# Designing a nanobody against a Zooshikella MoaD/ThiS family protein

The target is a MoaD/ThiS family protein from Zooshikella, possibly a single domain of it: MKLTVFLQGQLRHLIGKDEVVLSLPTPSLSVALHMLCELPFGSRLLAQDGSISPSILFFLGDQQICATDDVSFKHGDTLTLLSPISGG

The starting nanobody, numbered sequentially along its chain: QVKLQQSGGGLVQPGGSLRLSCAASESISSIYEEGWYRQAPGNQRELVATIYSPNAYVYADSVKGRFTISRDNAKNTVYLQMNNLEPGDTAVYYCNLVLYDSEDDEYDYWGQGTQVTVSS

A model of the two together, with the target as the first chain:
């Protein structure tokens, strides 16, 4: 299953891409987040303790969700990661 | 120092196909990002495709469904298969390799550029 992940705010700026497509072996949020964290820019998604940064907002389509929600993706779903722009 | 050698490209009619190749001078285990960019006269260089892994990639909207990025690890080569070419695809195509070291520093390497011309 292919999932389009949109990158917005600080993440778009730091990564230099608007989106990334993931080929998920399992259509779940936890798998998608694990794969994202293993990419070269994955460290930008993590807090100091290695957990997903609480400053990142997650959206399923236009619906805000939590990184820990039990989400199963369906065909046509999109995931958005938004890191608010900060002064540093 | 990594060097990138591009091949492929040339003149093709609309609807035609080309495959671009970009071979790295050495095997590099720390490669995390490879991609293709293009620049037409009077325009800024724009992203065409990026591959992070077989399961994570990016395509520009203008090339989705027509272009495919792939990597042959044994040959240290990244490819761009371009199908159903249009005059708007005319540009110099550059391959790009990004490395990260243990200090989270990025090192960019670029190929020499390959002209692709789609004549109507």
């Amino acid at each position: 299953m292919k999932l389009t992940v949109f990158l917005q705010g600080q993440l778009r700026h730091l990564i230099g891409k608007d989106e990334v497509v993931l080929s998920l072996p399992t259509p779940s949020l936890s798998v998608a987040l694990h794969m994202l964290c293993e990419l070269p820019f994955g460290s930008r998604l993590l807090a100091q303790d290695g957990s997903i940064s609480p400053s990142i907002l997650f959206f399923l389509g236009d619906q805000q969700i939590c990184a820990t929600d039990d989400v199963s993706f369906k065909h046509g779903d999109t995931l958005t990661l938004l890191s608010p722009i900060s002064g540093g | 120092q990594v060097k990138l050698q591009q091949s492929g490209g040339g003149l093709v009619q609309p609807g035609g196909s080309l495959r671009l190749s970009c071979a790295a001078s050495e095997s590099i285990s720390s490669i995390y990002e490879e991609g293709w960019y293009r620049q037409a006269p009077g325009n800024q260089r724009e992203l065409v495709a990026t591959i992070y892994s077989p399961n994570a990639y990016v395509y520009a909207d203008s090339v989705k469904g027509r272009f495919t990025i792939s990597r042959d690890n044994a040959k240290n080569t990244v490819y761009l298969q371009m199908n159903n070419l249009e005059p708007g695809d005319t540009a110099v195509y550059y391959c790009n390799l990004v490395l990260y070291d243990s200090e989270d520093d990025e090192y960019d390497y670029w190929g020499q550029g390959t002209q692709v011309t789609v004549s109507s």

All structures and outcomes here are model predictions, and none has been checked by experiment.

## CDR2 and its neighbors

The first variant changes Tyr52 to Gln and Tyr57 to Phe, both in CDR2, and is a much poorer predicted binder than the starting design. Tyr52 had rested against target Val20, Pro40 and Phe41, while Tyr57 hydrogen-bonded to target Lys2 and paired its backbone with Val21. Gln gives up an aromatic ring and Phe a hydroxyl. Either could matter, but the variant has no reliable placement on the target to inspect.

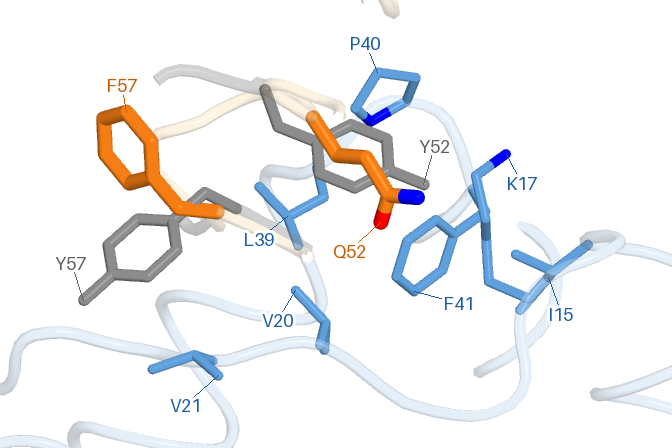
Tyr52 to Gln and Tyr57 to Phe, overlaid on the earlier pose near target Val20, Val21, Pro40 and Phe41, with old side chains gray, new ones orange and target residues blue. Dashes in these pictures mark polar contacts in a single prediction; the text counts only contacts that most of the models share.

Changing Ile31 to Leu in CDR1 and Val58 to Met in CDR2 brings a predicted gain, and this variant becomes the current lead. Leu31 reaches target Pro40, where Ile had no steady contact, and the longer Met58 lies against Glu19 instead of Val20. Elsewhere, binder Tyr100 meets Phe41, Glu106 forms a salt bridge with Arg44, and Asp61 no longer sits close to the like-charged Glu19, though Tyr52 loses Pro40. The benefit may come from this broader adjustment, and neither substitution can claim it alone.

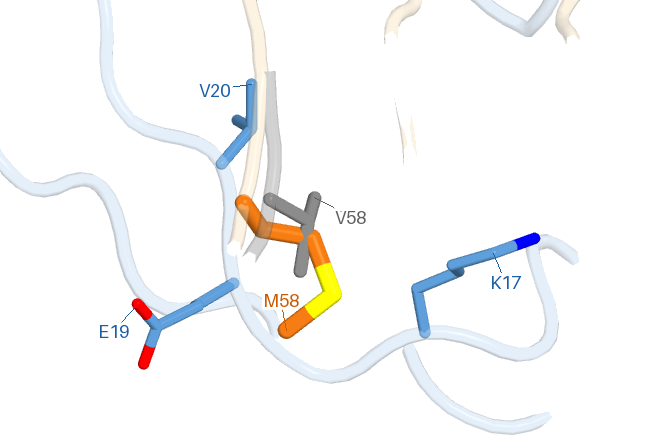
Val58 to Met beside target Lys17, Glu19 and Val20.

The next variant combines Glu34 to Met in CDR1, Tyr57 to Glu in CDR2 and Asp101 to Pro in CDR3. The predicted loss is large, so the lead stays. Of the replaced residues, only Tyr57 had steady contacts, with target Lys2 and Val21. Glu could in principle pair with that lysine, but no dependable complex emerges and the cause remains open.

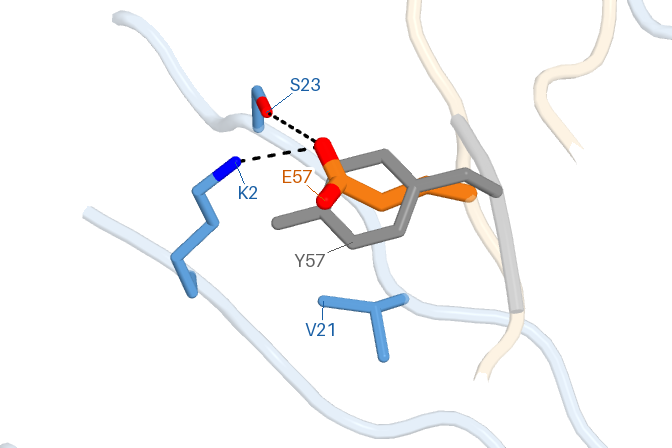
Tyr57 to Glu near target Lys2, Val21 and Ser23.

Pro54 to Val, Asn55 to Gly and Tyr57 to Glu, all in CDR2, together make a far poorer predicted binder. In the lead, Pro54 has no steady contact, while the backbones of Asn55 and Tyr57 hydrogen-bond to target Ser23 and Val21 along a strand. Removing a proline and adding a glycine may loosen the loop that presents those bonds, although the variant's position is too uncertain to tell.

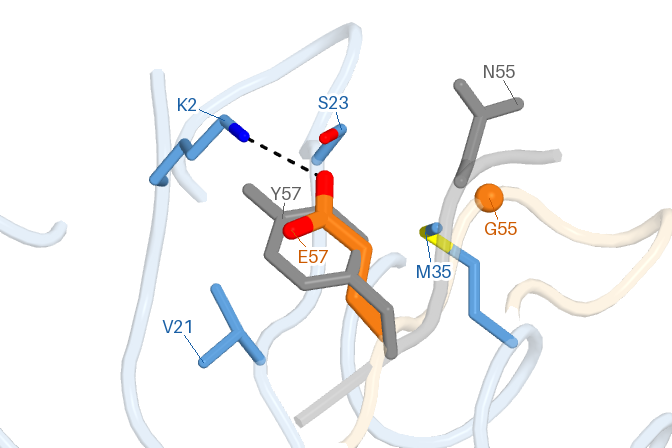
Tyr57 to Glu and Asn55 to Gly near target Lys2, Val21, Ser23 and Met35.

Another large predicted loss follows from Leu31 to Phe in CDR1 with Thr50 to Ile in CDR2. Leu31 had touched target Pro40 and Thr50 had touched Lys17, and the model now fails to settle on a binding arrangement. Both replacements are bulkier, so crowding at either site is plausible.

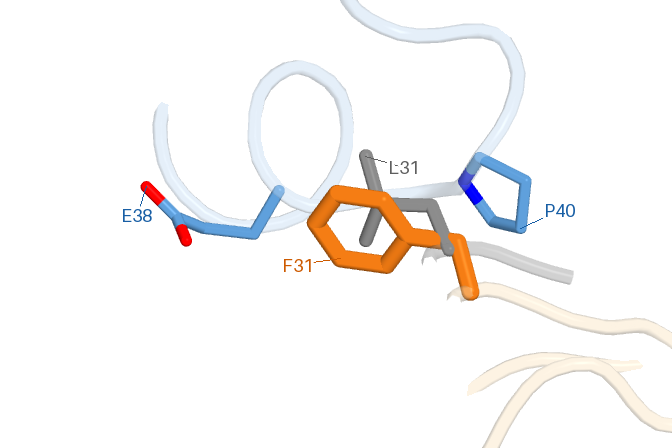
Leu31 to Phe beside target Glu38 and Pro40.

## CDR3 and the CDR2 strand contacts

Asp104 to Arg, a lone substitution in CDR3, gives a better predicted binder and the new lead. Asp104 had a hydrogen bond to target Ser43, plus a salt bridge and a backbone hydrogen bond with Arg44. Arg104 keeps only the backbone bond. These contacts do not explain the gain, but they suggest that an acid is not required here.

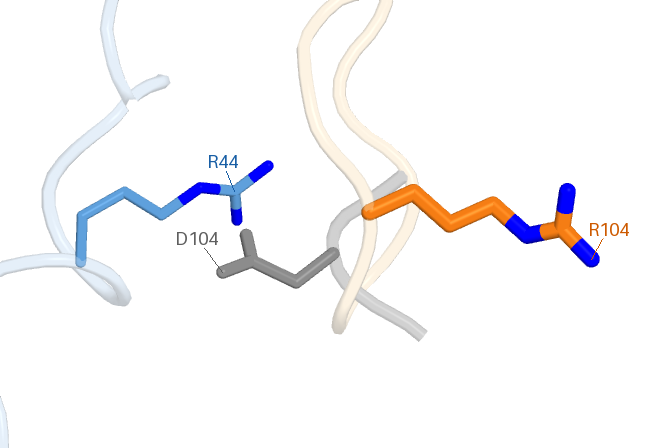
Asp104 to Arg near target Arg44, with the old binder overlaid on the new pose.

Next come Glu34 to Met in CDR1 with Pro54 to Glu and Tyr57 to Glu in CDR2. The result is a predicted gain, and all three carry forward. Positions 34 and 54 make no steady target contact before or after. Glu57 keeps the backbone bond to target Val21 and trades tyrosine's packing and hydrogen bond for a salt bridge with Lys2. That charge pairing is a plausible contributor, yet Glu57 also appeared in two large losses, so its value may depend on the surrounding sequence.

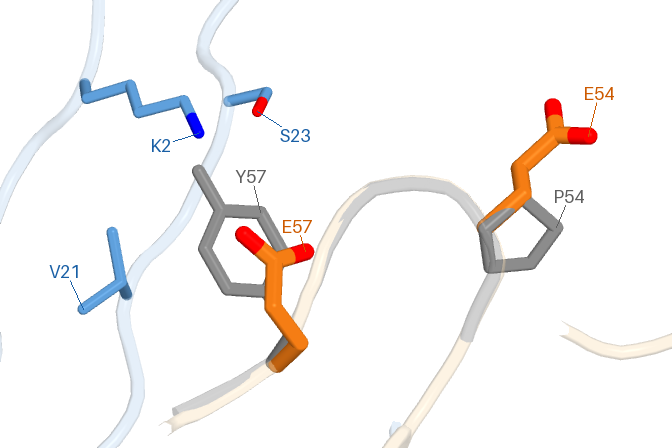
Tyr57 to Glu and Pro54 to Glu near target Lys2, Val21 and Ser23.

Pairing Asp101 to Pro with Arg104 to Asp in CDR3 leaves predicted binding about the same, and the lead is kept. Position 101 has no steady contact in either form. Arg104 had hydrogen bonds to target Arg44 and the Leu46 backbone, whereas Asp104 only grazes Arg44. Binder Glu103 picks up backbone hydrogen bonds with Ser43 and Arg44, which may compensate.

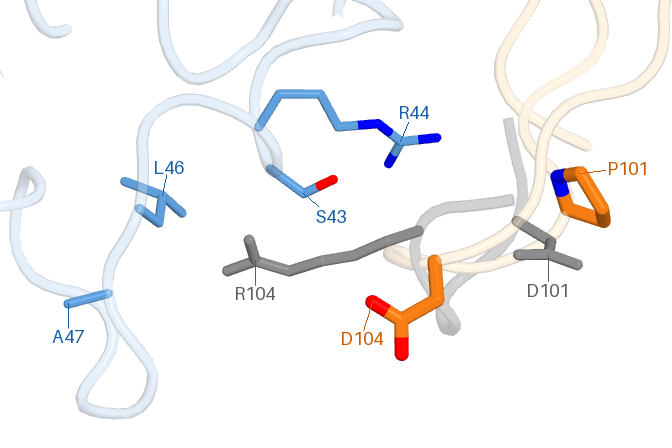
Arg104 to Asp and Asp101 to Pro near target Ser43, Arg44, Leu46 and Ala47.

With Asn55 to Gly in CDR2 and Tyr100 to Arg in CDR3, the nanobody is a much poorer predicted binder and finds no convincing fit. Tyr100 had covered target Pro40, Phe41 and Arg44, so Arg replaces a ring suited to that surface with a charge that could repel Arg44. Gly55 could still make the backbone bond to Ser23, but may hold it less firmly. The two effects cannot be separated.

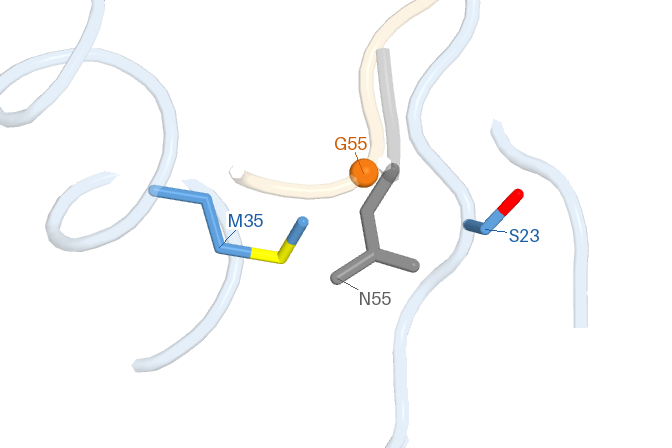
Asn55 to Gly near target Ser23 and Met35.

On its own, Asp101 to Pro in CDR3 makes essentially no predicted difference and is not adopted. Neither residue steadily touches the target, while binder Glu103 gains contact with Ser43 and both Glu103 and Asp105 form backbone hydrogen bonds with Arg44. The loop seems to have several comparable ways of meeting this helix. Since adding Arg104 to Asp was also neutral, the earlier advantage of Arg104 looks context-dependent.

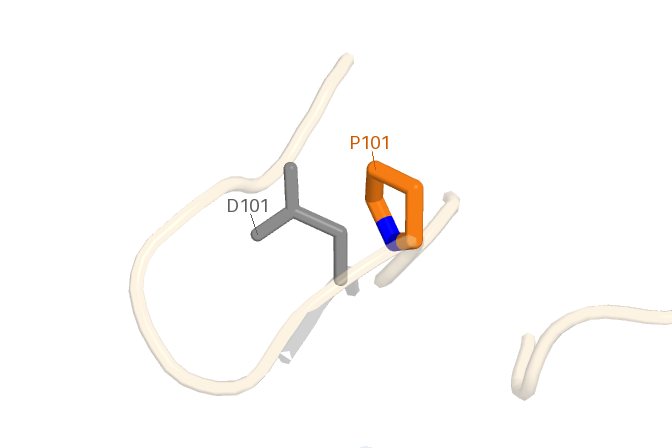
Asp101 to Pro, with no target residue close enough to be drawn.

## Around target Pro40 and Lys17

A variant with Leu31 to Glu and Tyr32 to Phe in CDR1, plus Asn55 to Asp in CDR2, is a poorer predicted binder. Asp55 preserves the backbone bond to target Ser23, and position 32 merely brushes Pro40 with either ring. The clearest change is at 31, where leucine's contact with Pro40 gives way to a glutamate that only skims Leu39 and Pro40. A charge probably suits this nonpolar patch less well, though that substitution is not isolated.

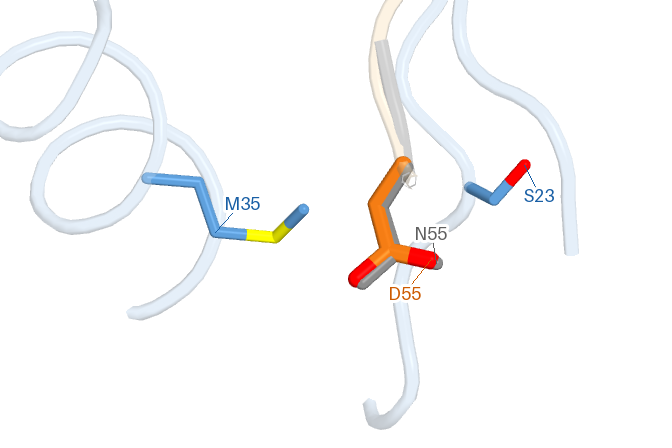
Asn55 to Asp near target Ser23 and Met35.

Returning Leu31 to Ile in CDR1 while changing Glu106 to Lys in CDR3 yields a predicted gain and a new lead. Ile31 keeps the contact with target Pro40. Position 106 gives up its salt bridge with Arg44 and instead hydrogen-bonds to the Ile15 backbone, a natural partner for lysine's amino group. Binder Glu33 also reaches Pro40, and Asp101 and Asp105 gain backbone hydrogen bonds with Arg44. The improvement may reflect this resettling as a whole.

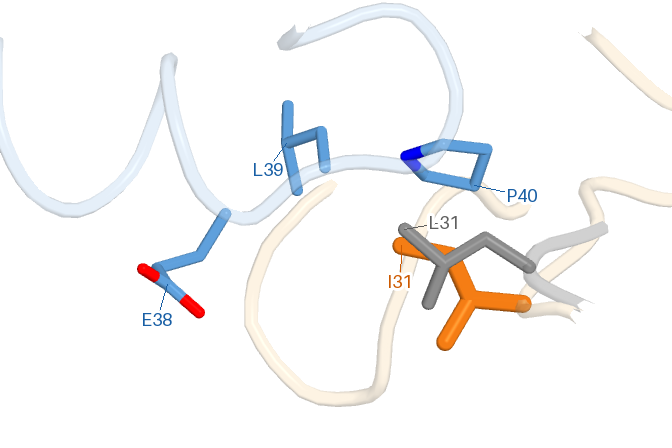
Leu31 to Ile beside target Glu38, Leu39 and Pro40.

The single substitution Glu33 to Gln in CDR1 causes a large predicted loss. Glu33 had formed a salt bridge with target Lys17 and leaned against Pro40. Gln is nearly the same size and shape but neutral, and with it the model cannot place the nanobody reliably. This strongly suggests that the negative charge is what matters.

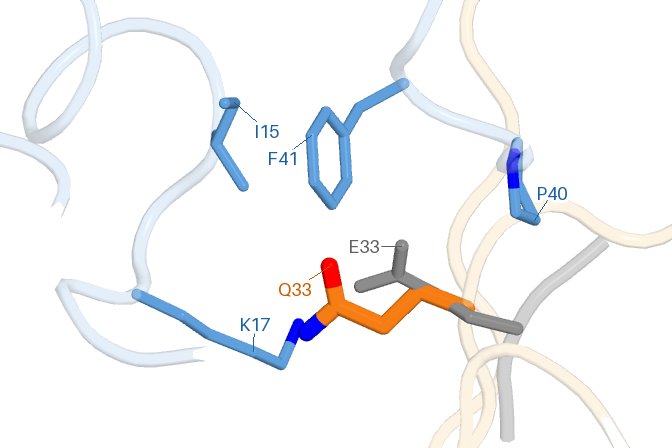
Glu33 to Gln, overlaid on the earlier pose near target Ile15, Lys17, Pro40 and Phe41.

Glu33 to Trp in CDR1 together with Tyr52 to Asn in CDR2 also makes a far poorer predicted binder, with no well-defined complex. Trp cannot keep the salt bridge to target Lys17. Asn is too small to stand in for Tyr52, which in the lead spans Lys17, Val20, Leu39 and Phe41 and hydrogen-bonds to the Glu19 backbone. Losing the charge at 33 could be enough, so the cost of losing the ring is unclear.

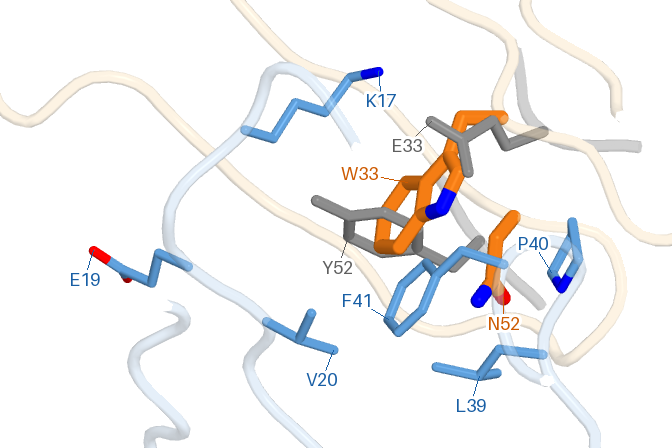
Glu33 to Trp and Tyr52 to Asn, overlaid on the earlier pose near target Lys17, Glu19, Val20, Leu39, Pro40 and Phe41.

## Contacts at target Lys2, Ser23 and Ile15

Reverting Glu57 to Tyr in CDR2 and Lys106 to Glu in CDR3 produces a predicted loss. Tyr57 regains its packing and hydrogen bond at target Lys2 and keeps the backbone pairing with Val21, but the salt bridge is gone. Glu106 loses the bond to Ile15 and makes only glancing contact with Leu14 and Arg44. Binder Leu47 also loses Lys17, and Asp101 its bond to Arg44. The lead's pair is favored, though neither member is tested alone.

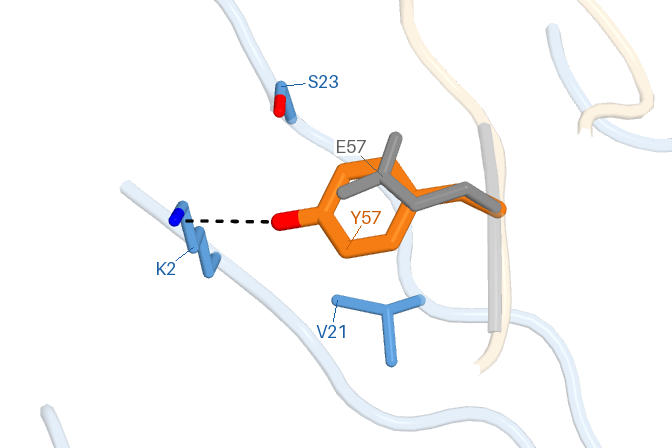
Glu57 to Tyr near target Lys2, Val21 and Ser23.

Asn55 to Gly and Tyr100 to Arg are tried again on the current lead, and the predicted loss is again large. Here Tyr100 hydrogen-bonds to the target Ile15 backbone as well as covering Pro40, Phe41 and Arg44, while Asn55 still pairs with Ser23. No trustworthy pose survives, so the updated lead does not appear to make up for disturbing these sites.

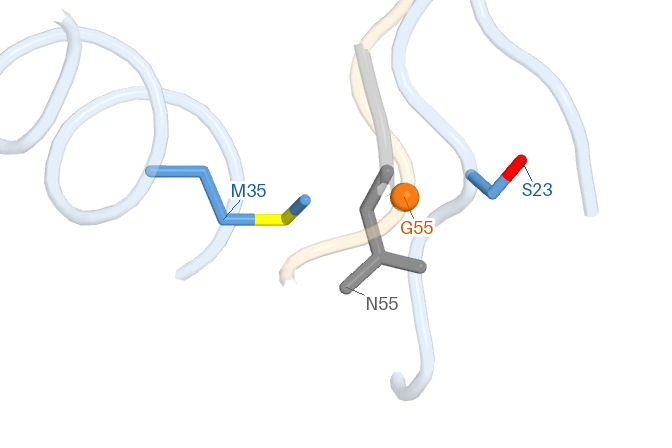
Asn55 to Gly beside target Ser23 and Met35.

Thr50 to Leu in CDR2 with Lys106 to Arg in CDR3 gives a much poorer predicted binder. Leu50 still touches target Lys17. Arg106 keeps the backbone bond to Ile15 and rests against that residue, but brings its positive charge close to Lys17. Binder Glu33 loses Pro40 and Leu47 loses Lys17. Repulsion from Arg106, crowding from Leu50, or both may disturb this region.

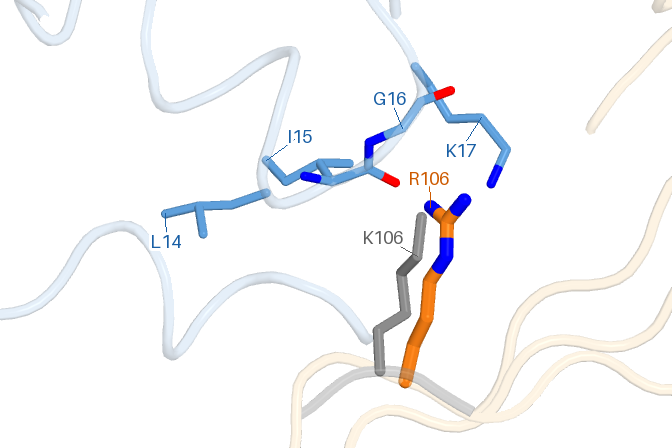
Lys106 to Arg near target Leu14, Ile15, Gly16 and Lys17.

## What this target wants from a binder

The best design overall is the lead obtained with Leu31 to Ile and Glu106 to Lys: QVKLQQSGGGLVQPGGSLRLSCAASESISSIYEMGWYRQAPGNQRELVATIYSENAEMYADSVKGRFTISRDNAKNTVYLQMNNLEPGDTAVYYCNLVLYDSERDKYDYWGQGTQVTVSS

It differs from the start by Glu34 to Met, Pro54 to Glu, Tyr57 to Glu, Val58 to Met, Asp104 to Arg and Glu106 to Lys. It is a far better predicted binder, with a confidently modelled interface.

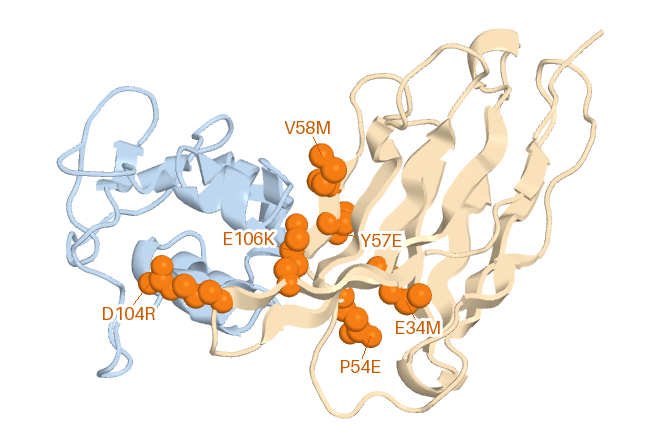
The whole final complex, with the target pale blue, the binder pale orange and side chains that differ from the start as orange spheres.

The predictions most clearly favor an acid at binder position 33, facing target Lys17. Around target Pro40 and Phe41, they favor tyrosines at 52 and 100 and an aliphatic Ile or Leu at 31, although those positions were only changed alongside others.

Along the target's strands, the favored design pairs the backbones of binder residues 55 and 57 with Ser23 and Val21. Glu57 meets Lys2, while Met58 and framework Lys64 meet Glu19. In CDR3, Lys106 reaches the Ile15 backbone, and the loop holds Arg44 through backbone hydrogen bonds, with some freedom in the side chains at 101 and 104.

Above all, the predictions argue against neutralizing position 33. More tentatively, they disfavor replacing Tyr52 or Tyr100, a glycine at 55, Phe or Glu at 31, a larger hydrophobic residue in place of Thr50, and an arginine at 106 close to target Lys17.